# A nanobody against an iron-molybdenum cofactor biosynthesis domain

Target sequence: MKIAITSQNQRTVSGHAGRATRFVVFEVENGNVQSKSLIEVDKENTLHEFFHNPRVPGKMHPALEVDVMVTGSMGPGFVHHMAEFGIEPVMTDETDLDMVVQKYVDGTLNRLQPSAHHHHDHHH

Starting nanobody sequence: QVQLVQSGGGLVQAGGSLRLSCAASVRYIAGYSVGWYRQAPGKQRELVADISRLGSANYADSGKGRFTISRDNAKNTVYLQMNRLKPEDTAVYYCHAKNRLNPGDQAWGQGTQVTVSS

The two are predicted to dock like this:
Amino acid sequence: MKIAITSQNQRTVSGHAGRATRFVVFEVENGNVQSKSLIEVDKENTLHEFFHNPRVPGKMHPALEVDVMVTGSMGPGFVHHMAEFGIEPVMTDETDLDMVVQKYVDGTLNRLQPSAHHHHDHHH
Amino acid sequence: QVQLVQSGGGLVQAGGSLRLSCAASVRYIAGYSVGWYRQAPGKQRELVADISRLGSANYADSGKGRFTISRDNAKNTVYLQMNRLKPEDTAVYYCHAKNRLNPGDQAWGQGTQVTVSS
């Protein structure tokens, strides 16, 4: 299982999943972390850019090759795109990357619901 | 809903090869697991091979060692390579795509005839 977490500083969970330029990816097997890697993209190559302005139909955004996407914030449009790619979207107030992974595996991670009241238009 | 368009198939002599293609026309195939099924006249549709979103493949005994399923998400297509074909492989072949998080988001391709002559 591959769990991606949006993390601009690579230590804590960041928000704005569609505009994220860094994703820390944990590979988990039998409840144990097997590896940790970084996906880094330019600001012109965010998931927002991929979904709204596809450049080449034959190209796949590297952050879409995961099972779970964890972030501090995301809009309803991002949630729909995650479902289209078979990726479980998770919004959380947990800030520590290792705790996110541990709590996700244990089924105890606090999950927030995306809503219009939490995300104004200019946050997308 | 995903929409699937199949290509490939036709008539081939025993021992020959064919490659079937299954392309998504509306959505990204990358979001789906895909299976190839076949149905001979008077028989029920049966699984031949399947492939997960991330590329893990499984094969039914009838095609094991002869058939290869693959995916090219960049081309939005899943393939079934069929080698060393036998007359008993004669059937209509269907691809099927399913979203693991939304089982109601699934579709069948239109089918393609494969005929293997002796």

The target is a dinitrogenase iron-molybdenum cofactor biosynthesis domain-containing protein from a Cyclobacteriaceae bacterium. The site combines a hydrophobic patch around its Met60 and Phe85, the acidic residues Glu65, Asp67 and Glu84, and exposed loop backbone at Val66 and Gly86. All three of the nanobody's binding loops, CDR1 to CDR3, meet this surface. Residues are numbered sequentially along each chain, without an antibody scheme.

All structures here are computer models, and every effect on binding is predicted from them rather than measured. Each round makes substitutions in the working design, the best binder so far.

## The hydrophobic contacts

Binder Tyr28 rests against target Phe50, Met60 and Phe85, and binder Leu101 against target Gly86 and Ile87. Would Tyr28Gln with Leu101Phe make a stronger or a weaker candidate?

Neither; it is predicted to be about equivalent, and the working design stays. Gln28 keeps only target Phe85, while Phe101 adds target Glu88 and binder Leu54 picks up target Val66. Losses and gains may cancel.

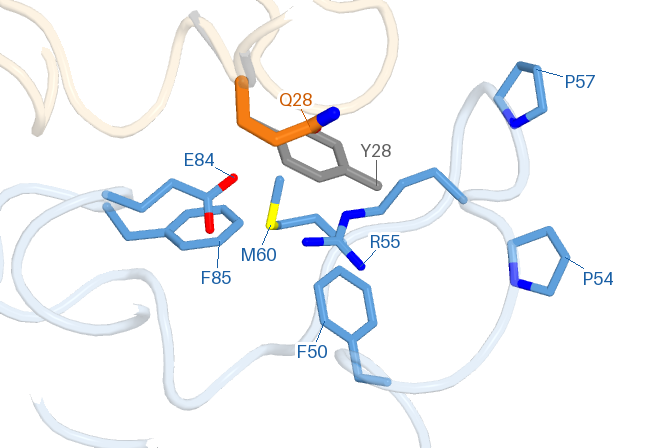
Tyr28Gln, with the old side chain gray, the new one orange, and target residues including Phe50, Met60 and Phe85 blue. In every panel, a dashed line is a polar contact in that particular model; some don't hold up in repeat predictions, and the text doesn't count them.

Binder Gly31 grazes target Glu84, Phe85 and Gly86, and binder Leu54 leans on target Glu65. Is the effect of Gly31Gln with Leu54Asp on affinity positive, negative, or null?

Strongly negative, by prediction. No reliable binding arrangement emerges. Glutamine may be crowded where glycine fits, and aspartate may be repelled by target Glu65 and Asp67.

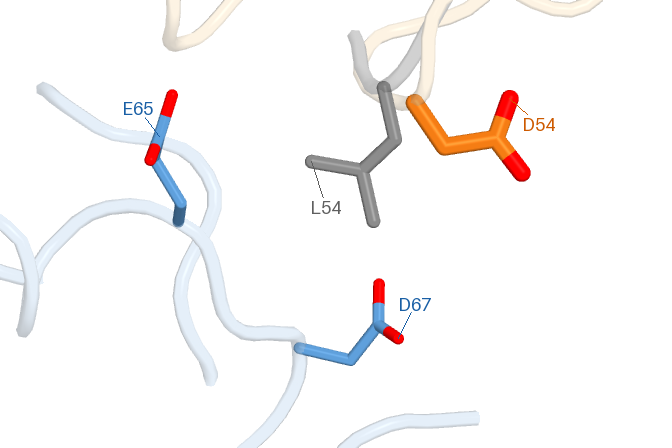
Leu54Asp, overlaid on the working design's pose, with target Glu65 and Asp67.

Binder Tyr28 and Ala30 both touch target Phe85. Is binding enhanced by Tyr28Phe with Ala30Lys?

No, predicted binding is greatly diminished. The variant cannot be placed with confidence. One plausible cost is burying lysine's charge against a hydrophobic patch, though the lost tyrosine hydroxyl could also matter.

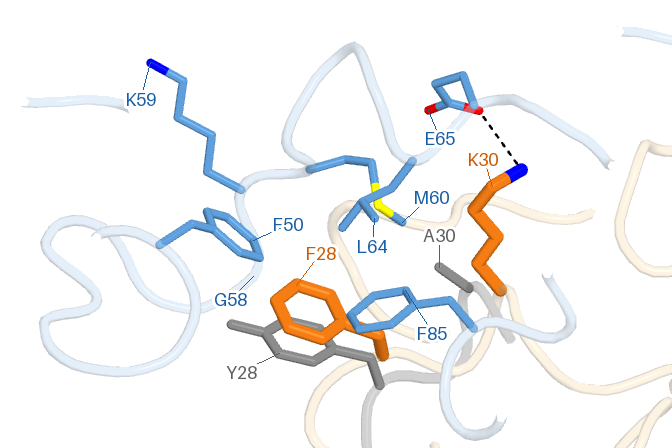
Tyr28Phe and Ala30Lys with target Phe50, Met60, Leu64 and Phe85.

At the same two contacts with target Phe85, would Tyr28Arg with Ala30Pro give a stronger or a weaker candidate?

Weaker, the prediction suggests. Its position on the target is uncertain. Proline may bend CDR1 unfavorably, and arginine brings a charge to a largely nonpolar surface.

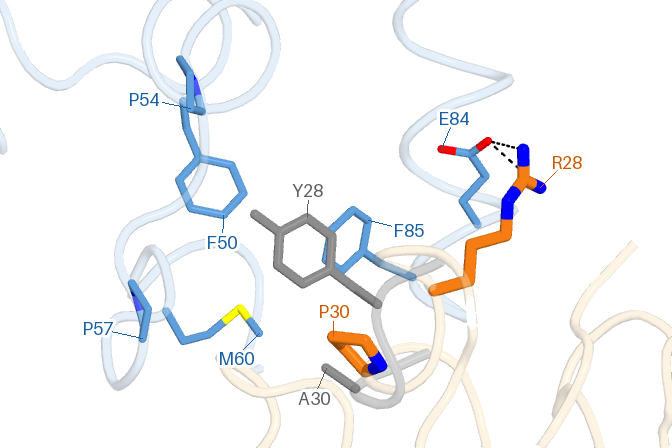
Tyr28Arg and Ala30Pro with target Phe50, Met60, Glu84 and Phe85.

## The arginine pair and CDR1

Binder Arg53 forms a salt bridge with target Asp67, touches Gly86 and hydrogen bonds to the backbone of Val66 and Phe85. Binder Arg100 bonds to the target backbone at Asp67 and Gly86. Is the effect of Arg53Leu with Arg100Thr positive, negative, or null?

Negative, with a large predicted loss and no dependable pose. Arginine offers several hydrogen bond donors on a long arm, which neither replacement is likely to imitate.

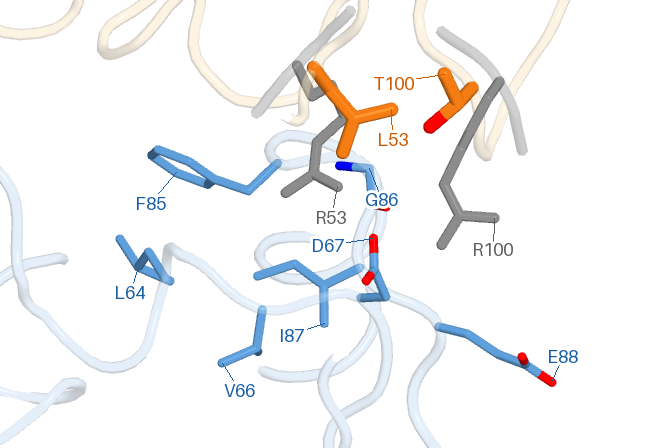
Arg53Leu and Arg100Thr, overlaid on the working design's pose, with target Val66, Asp67, Phe85 and Gly86.

Is binding enhanced by Arg53Tyr with Leu101Trp, which replace the partner of target Asp67 and the leucine lying on target Gly86 and Ile87?

No, it is expected to fall sharply. The model finds no convincing complex. Tyrosine cannot form the salt bridge, and tryptophan may be too bulky for this spot.

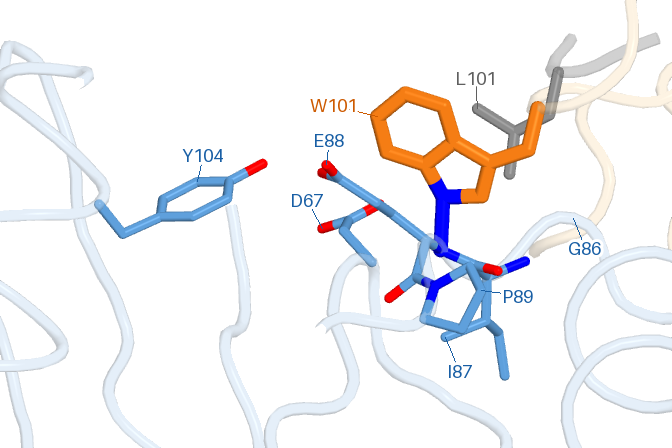
Leu101Trp with target Gly86, Ile87, Glu88 and Tyr104.

Tyr28Gly removes the ring on the target's hydrophobic patch, and Arg53Asn shortens the side chain reaching target Asp67. Would the pair bind more strongly or more weakly?

Far more weakly, according to the model, which leaves the placement unresolved. Asparagine probably lacks the reach and charge needed, while glycine may loosen CDR1.

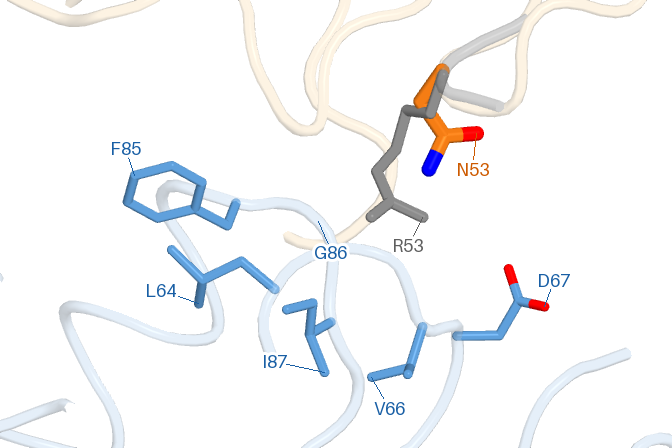
Arg53Asn, overlaid on the working design's pose, with target Val66, Asp67 and Phe85.

Binder Tyr28 covers target Phe50, Met60 and Phe85, whereas binder Tyr32 only brushes target Glu84. Is the effect of Tyr28His with Tyr32Ser positive, negative, or null?

Essentially null in the prediction, so neither is kept. His28 lies against target Glu84 and Phe85, and Ser32 makes no lasting contact. Binder Gly31 gains a backbone hydrogen bond with target Glu84, while Ala74 in the binder's framework loses one with target Gly58. Neither tyrosine appears indispensable.

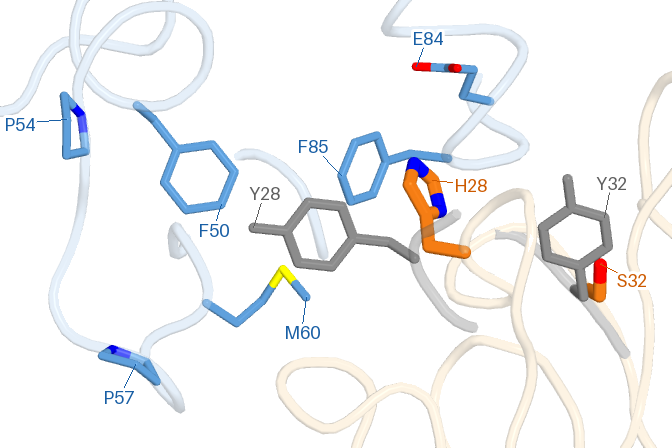
Tyr28His and Tyr32Ser with target Met60, Glu84 and Phe85.

Is binding enhanced when Arg53Asn and Arg100Ser put small polar groups in place of the arginines that hold target Asp67 and the nearby backbone?

No, modelled binding is diminished. The nanobody adopts a different pose, and neither new residue stays in touch with the target. Polarity alone seems unable to replace these anchors.

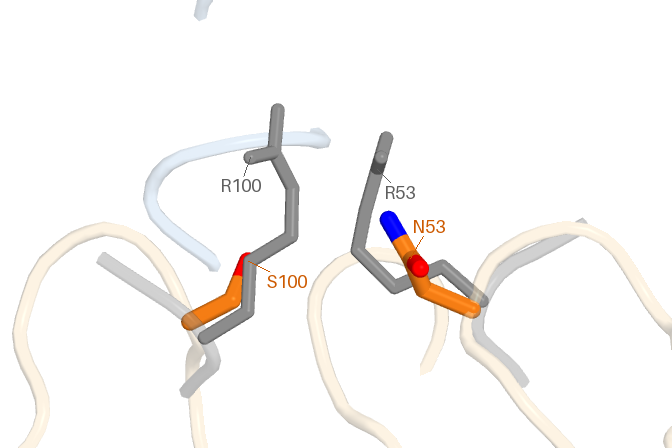
Arg53Asn and Arg100Ser, with the earlier binder overlaid on the variant's pose.

## Around binder Gly31 and Leu54

Binder Gly31 sits just off target Glu84, Phe85 and Gly86, and binder Leu54 meets target Glu65. Would Gly31Tyr with Leu54Pro be a stronger or a weaker candidate?

Much weaker, by prediction, with no trustworthy pose. There may be no room for a ring at position 31, and proline could distort CDR2 right beside binder Arg53.

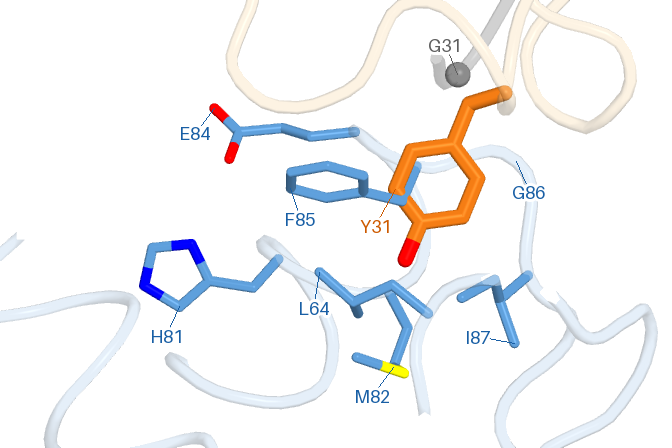
Gly31Tyr, overlaid on the working design's pose, with target Glu84, Phe85 and Gly86.

Tyr28Ala trims the side chain on target Phe50, Met60 and Phe85, and Gly31Asp replaces the glycine skimming target Glu84. Is their effect on affinity positive, negative, or null?

The computed effect is heavily negative, and the new contacts are uncertain. Aspartate may suffer both crowding and repulsion from target Glu84, while alanine offers little surface for packing.

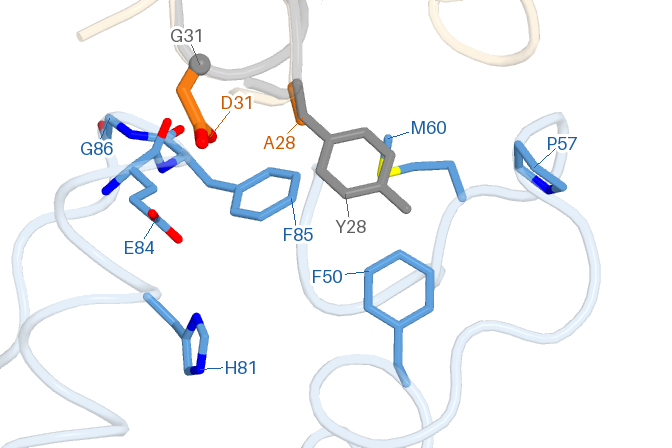
Tyr28Ala and Gly31Asp, overlaid on the working design's pose, with target Met60, Glu84 and Phe85.

Is binding enhanced by Gly31Asp with Leu54Phe, at the positions beside target Glu84 and Glu65 respectively?

No, it is predicted to drop steeply, again without a settled pose. Every round that enlarges binder Gly31 has fared badly, which suggests a tight space, although a second substitution always shares the suspicion.

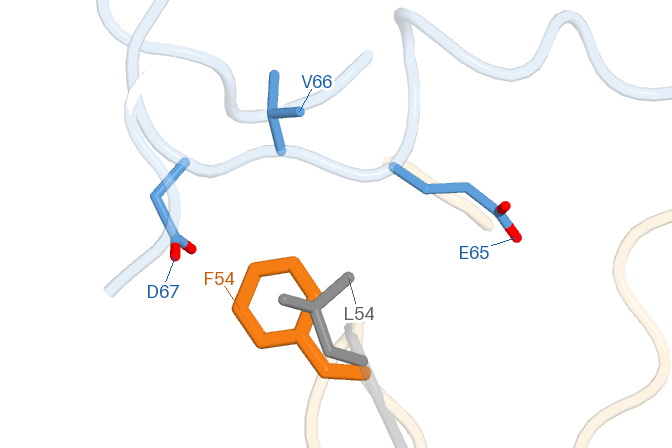
Leu54Phe, overlaid on the working design's pose, with target Glu65, Val66 and Asp67.

## CDR3 and the other loops around target Ala83 to Glu88

Binder Asn99 hydrogen bonds to the backbone of target Ala83, and binder Leu101 lies on target Gly86 and Ile87. Would Asn99Tyr with Leu101Phe be a stronger or a weaker candidate?

Far stronger, the model predicts, and both enter the working design. Tyr99 keeps the bond to target Ala83, Phe101 extends to target Glu88, and binder Leu54 adds target Val66. Leu101Phe brought no net gain alongside Tyr28Gln, so Tyr99 or the combination may be responsible. The contacts alone do not explain so large a change.

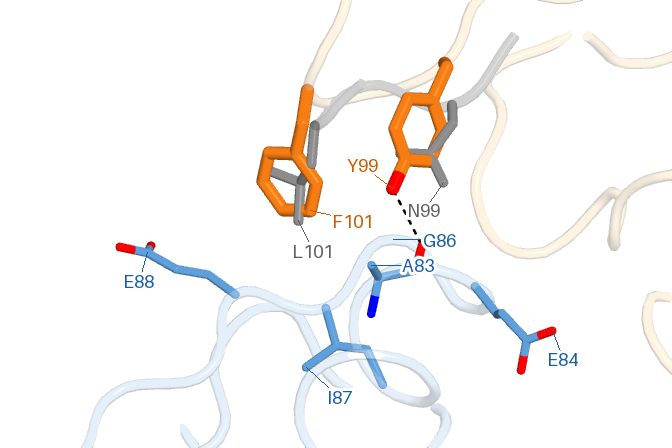
Asn99Tyr and Leu101Phe with target Ala83, Gly86, Ile87 and Glu88.

Binder Leu54 now touches target Glu65 and Val66, and binder Tyr99 bonds to target Ala83. Is the effect of Leu54Arg with Tyr99Asp positive, negative, or null?

Negative, by a wide predicted margin. No clear binding mode appears. Arginine might seem suited to its acidic neighbors, but it may sacrifice leucine's packing, and a charged aspartate cannot donate a hydrogen bond to a backbone carbonyl.

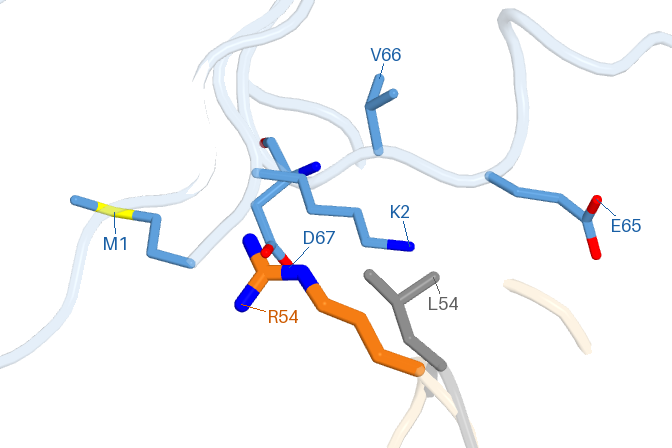
Leu54Arg, overlaid on the working design's pose, with target Lys2, Glu65, Val66 and Asp67.

Is binding enhanced by Ala30Gly with Tyr99Glu, which alter the contact with target Phe85 and the bond to target Ala83?

No, computed binding is much diminished, and the complex is poorly defined. Glycine gives up a nonpolar contact, while glutamate lacks a donor and may be repelled by target Glu84.

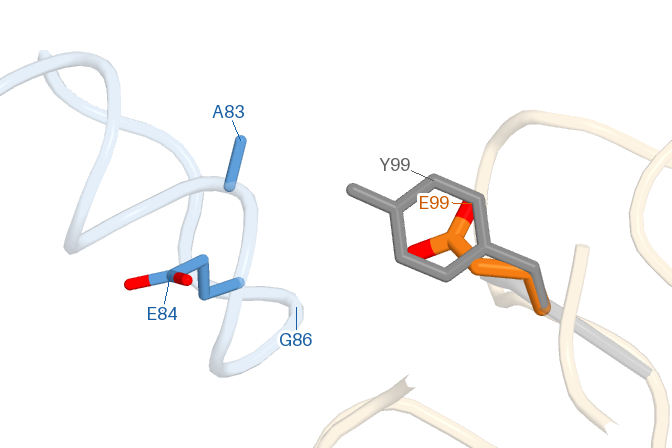
Tyr99Glu, overlaid on the working design's pose, with target Ala83, Glu84 and Gly86.

In the working design, Tyr28 now hydrogen bonds to target Arg55 and rests against Arg55, Glu84 and Phe85. Binder Ala30 touches only target Phe85. Would Tyr28Gln with Ala30Met be a stronger or a weaker candidate?

Much stronger, by prediction, and both are carried forward. Gln28 lies against target Glu84 and Phe85, while Met30 reaches target Met60, Leu64, Glu65 and Phe85. Flexible and uncharged, methionine plausibly fills hydrophobic space that lysine, proline and glycine suit poorly. It is the likelier contributor, although it is never tested alone.

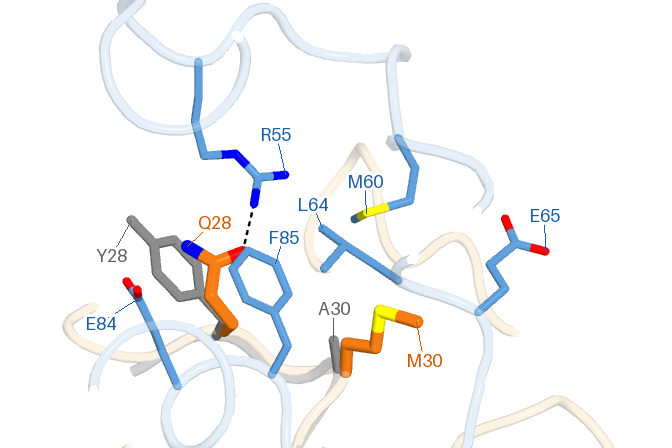
Tyr28Gln and Ala30Met with target Arg55, Met60, Leu64 and Phe85.

Binder Tyr99 bonds to target Ala83, and binder Phe101 spans target Gly86, Ile87 and Glu88. Is the effect of Tyr99Phe with Phe101Thr positive, negative, or null?

Sharply negative in the model, with no secure placement. Phenylalanine lacks the hydroxyl that presumably makes the Ala83 bond, and threonine probably covers too little of the target.

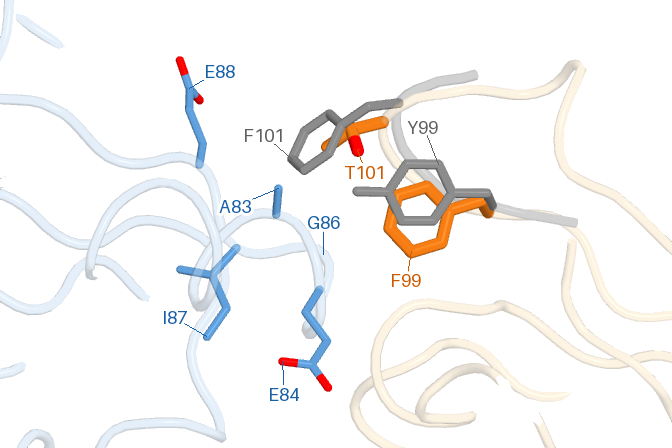
Tyr99Phe and Phe101Thr with target Ala83, Gly86, Ile87 and Glu88.

Binder Arg53 pairs with target Asp67 and bonds to the backbone of Val66, Phe85 and Gly86, while binder Tyr99 holds target Ala83. Is binding enhanced by Arg53Phe with Tyr99Phe?

No, a large loss is predicted, and the pose is unreliable. Neither ring can supply those polar links, which is the likely reason.

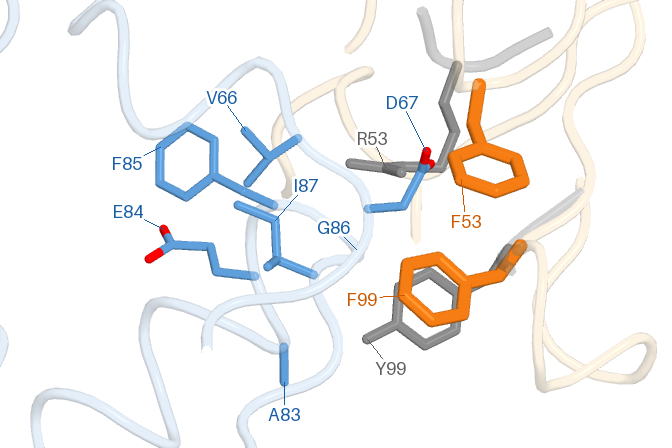
Arg53Phe and Tyr99Phe, overlaid on the working design's pose, with target Val66, Asp67, Ala83 and Phe85.

## The whole interface

The best design carries Tyr28Gln, Ala30Met, Asn99Tyr and Leu101Phe. It is predicted to bind far better than the starting nanobody, and its interface is modelled with confidence.

Final sequence: QVQLVQSGGGLVQAGGSLRLSCAASVRQIMGYSVGWYRQAPGKQRELVADISRLGSANYADSGKGRFTISRDNAKNTVYLQMNRLKPEDTAVYYCHAKYRFNPGDQAWGQGTQVTVSS

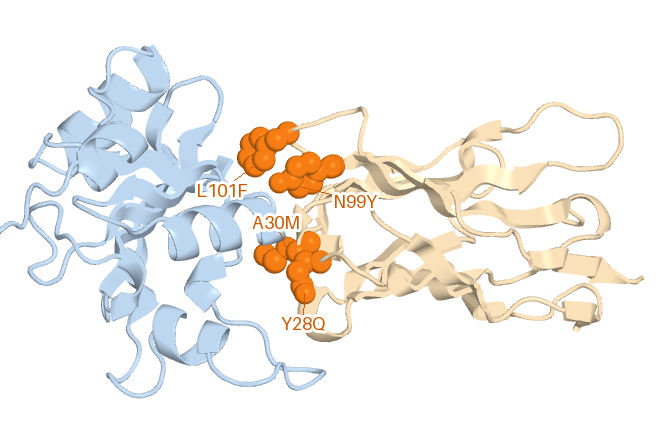
The final complex, with the target pale blue, the binder pale orange, and side chains that differ from the start as orange spheres.

Because substitutions always come in pairs here, the preferences at single positions are inferences. The predictions favor long, positively charged donors at binder positions 53 and 100, where arginines engage target Asp67 and the exposed backbone around Val66 and Gly86. At position 99 they favor a side chain that can hydrogen bond to target Ala83, with tyrosine in the best designs.

Around these polar links they favor nonpolar packing: methionine at binder position 30 against target Met60, Leu64 and Phe85, leucine at 54 against target Glu65 and Val66, and phenylalanine at 101 along target Gly86 to Glu88. Binder position 28 is more forgiving, accepting tyrosine, glutamine or histidine.

The predictions argue against replacing either of the two arginines or Leu54, enlarging Gly31, putting an acid or phenylalanine at 99, or putting lysine, proline or glycine at 30. Overall, they favor a binder that keeps its hydrogen bonds to the target's backbone while filling the hydrophobic patch beside them.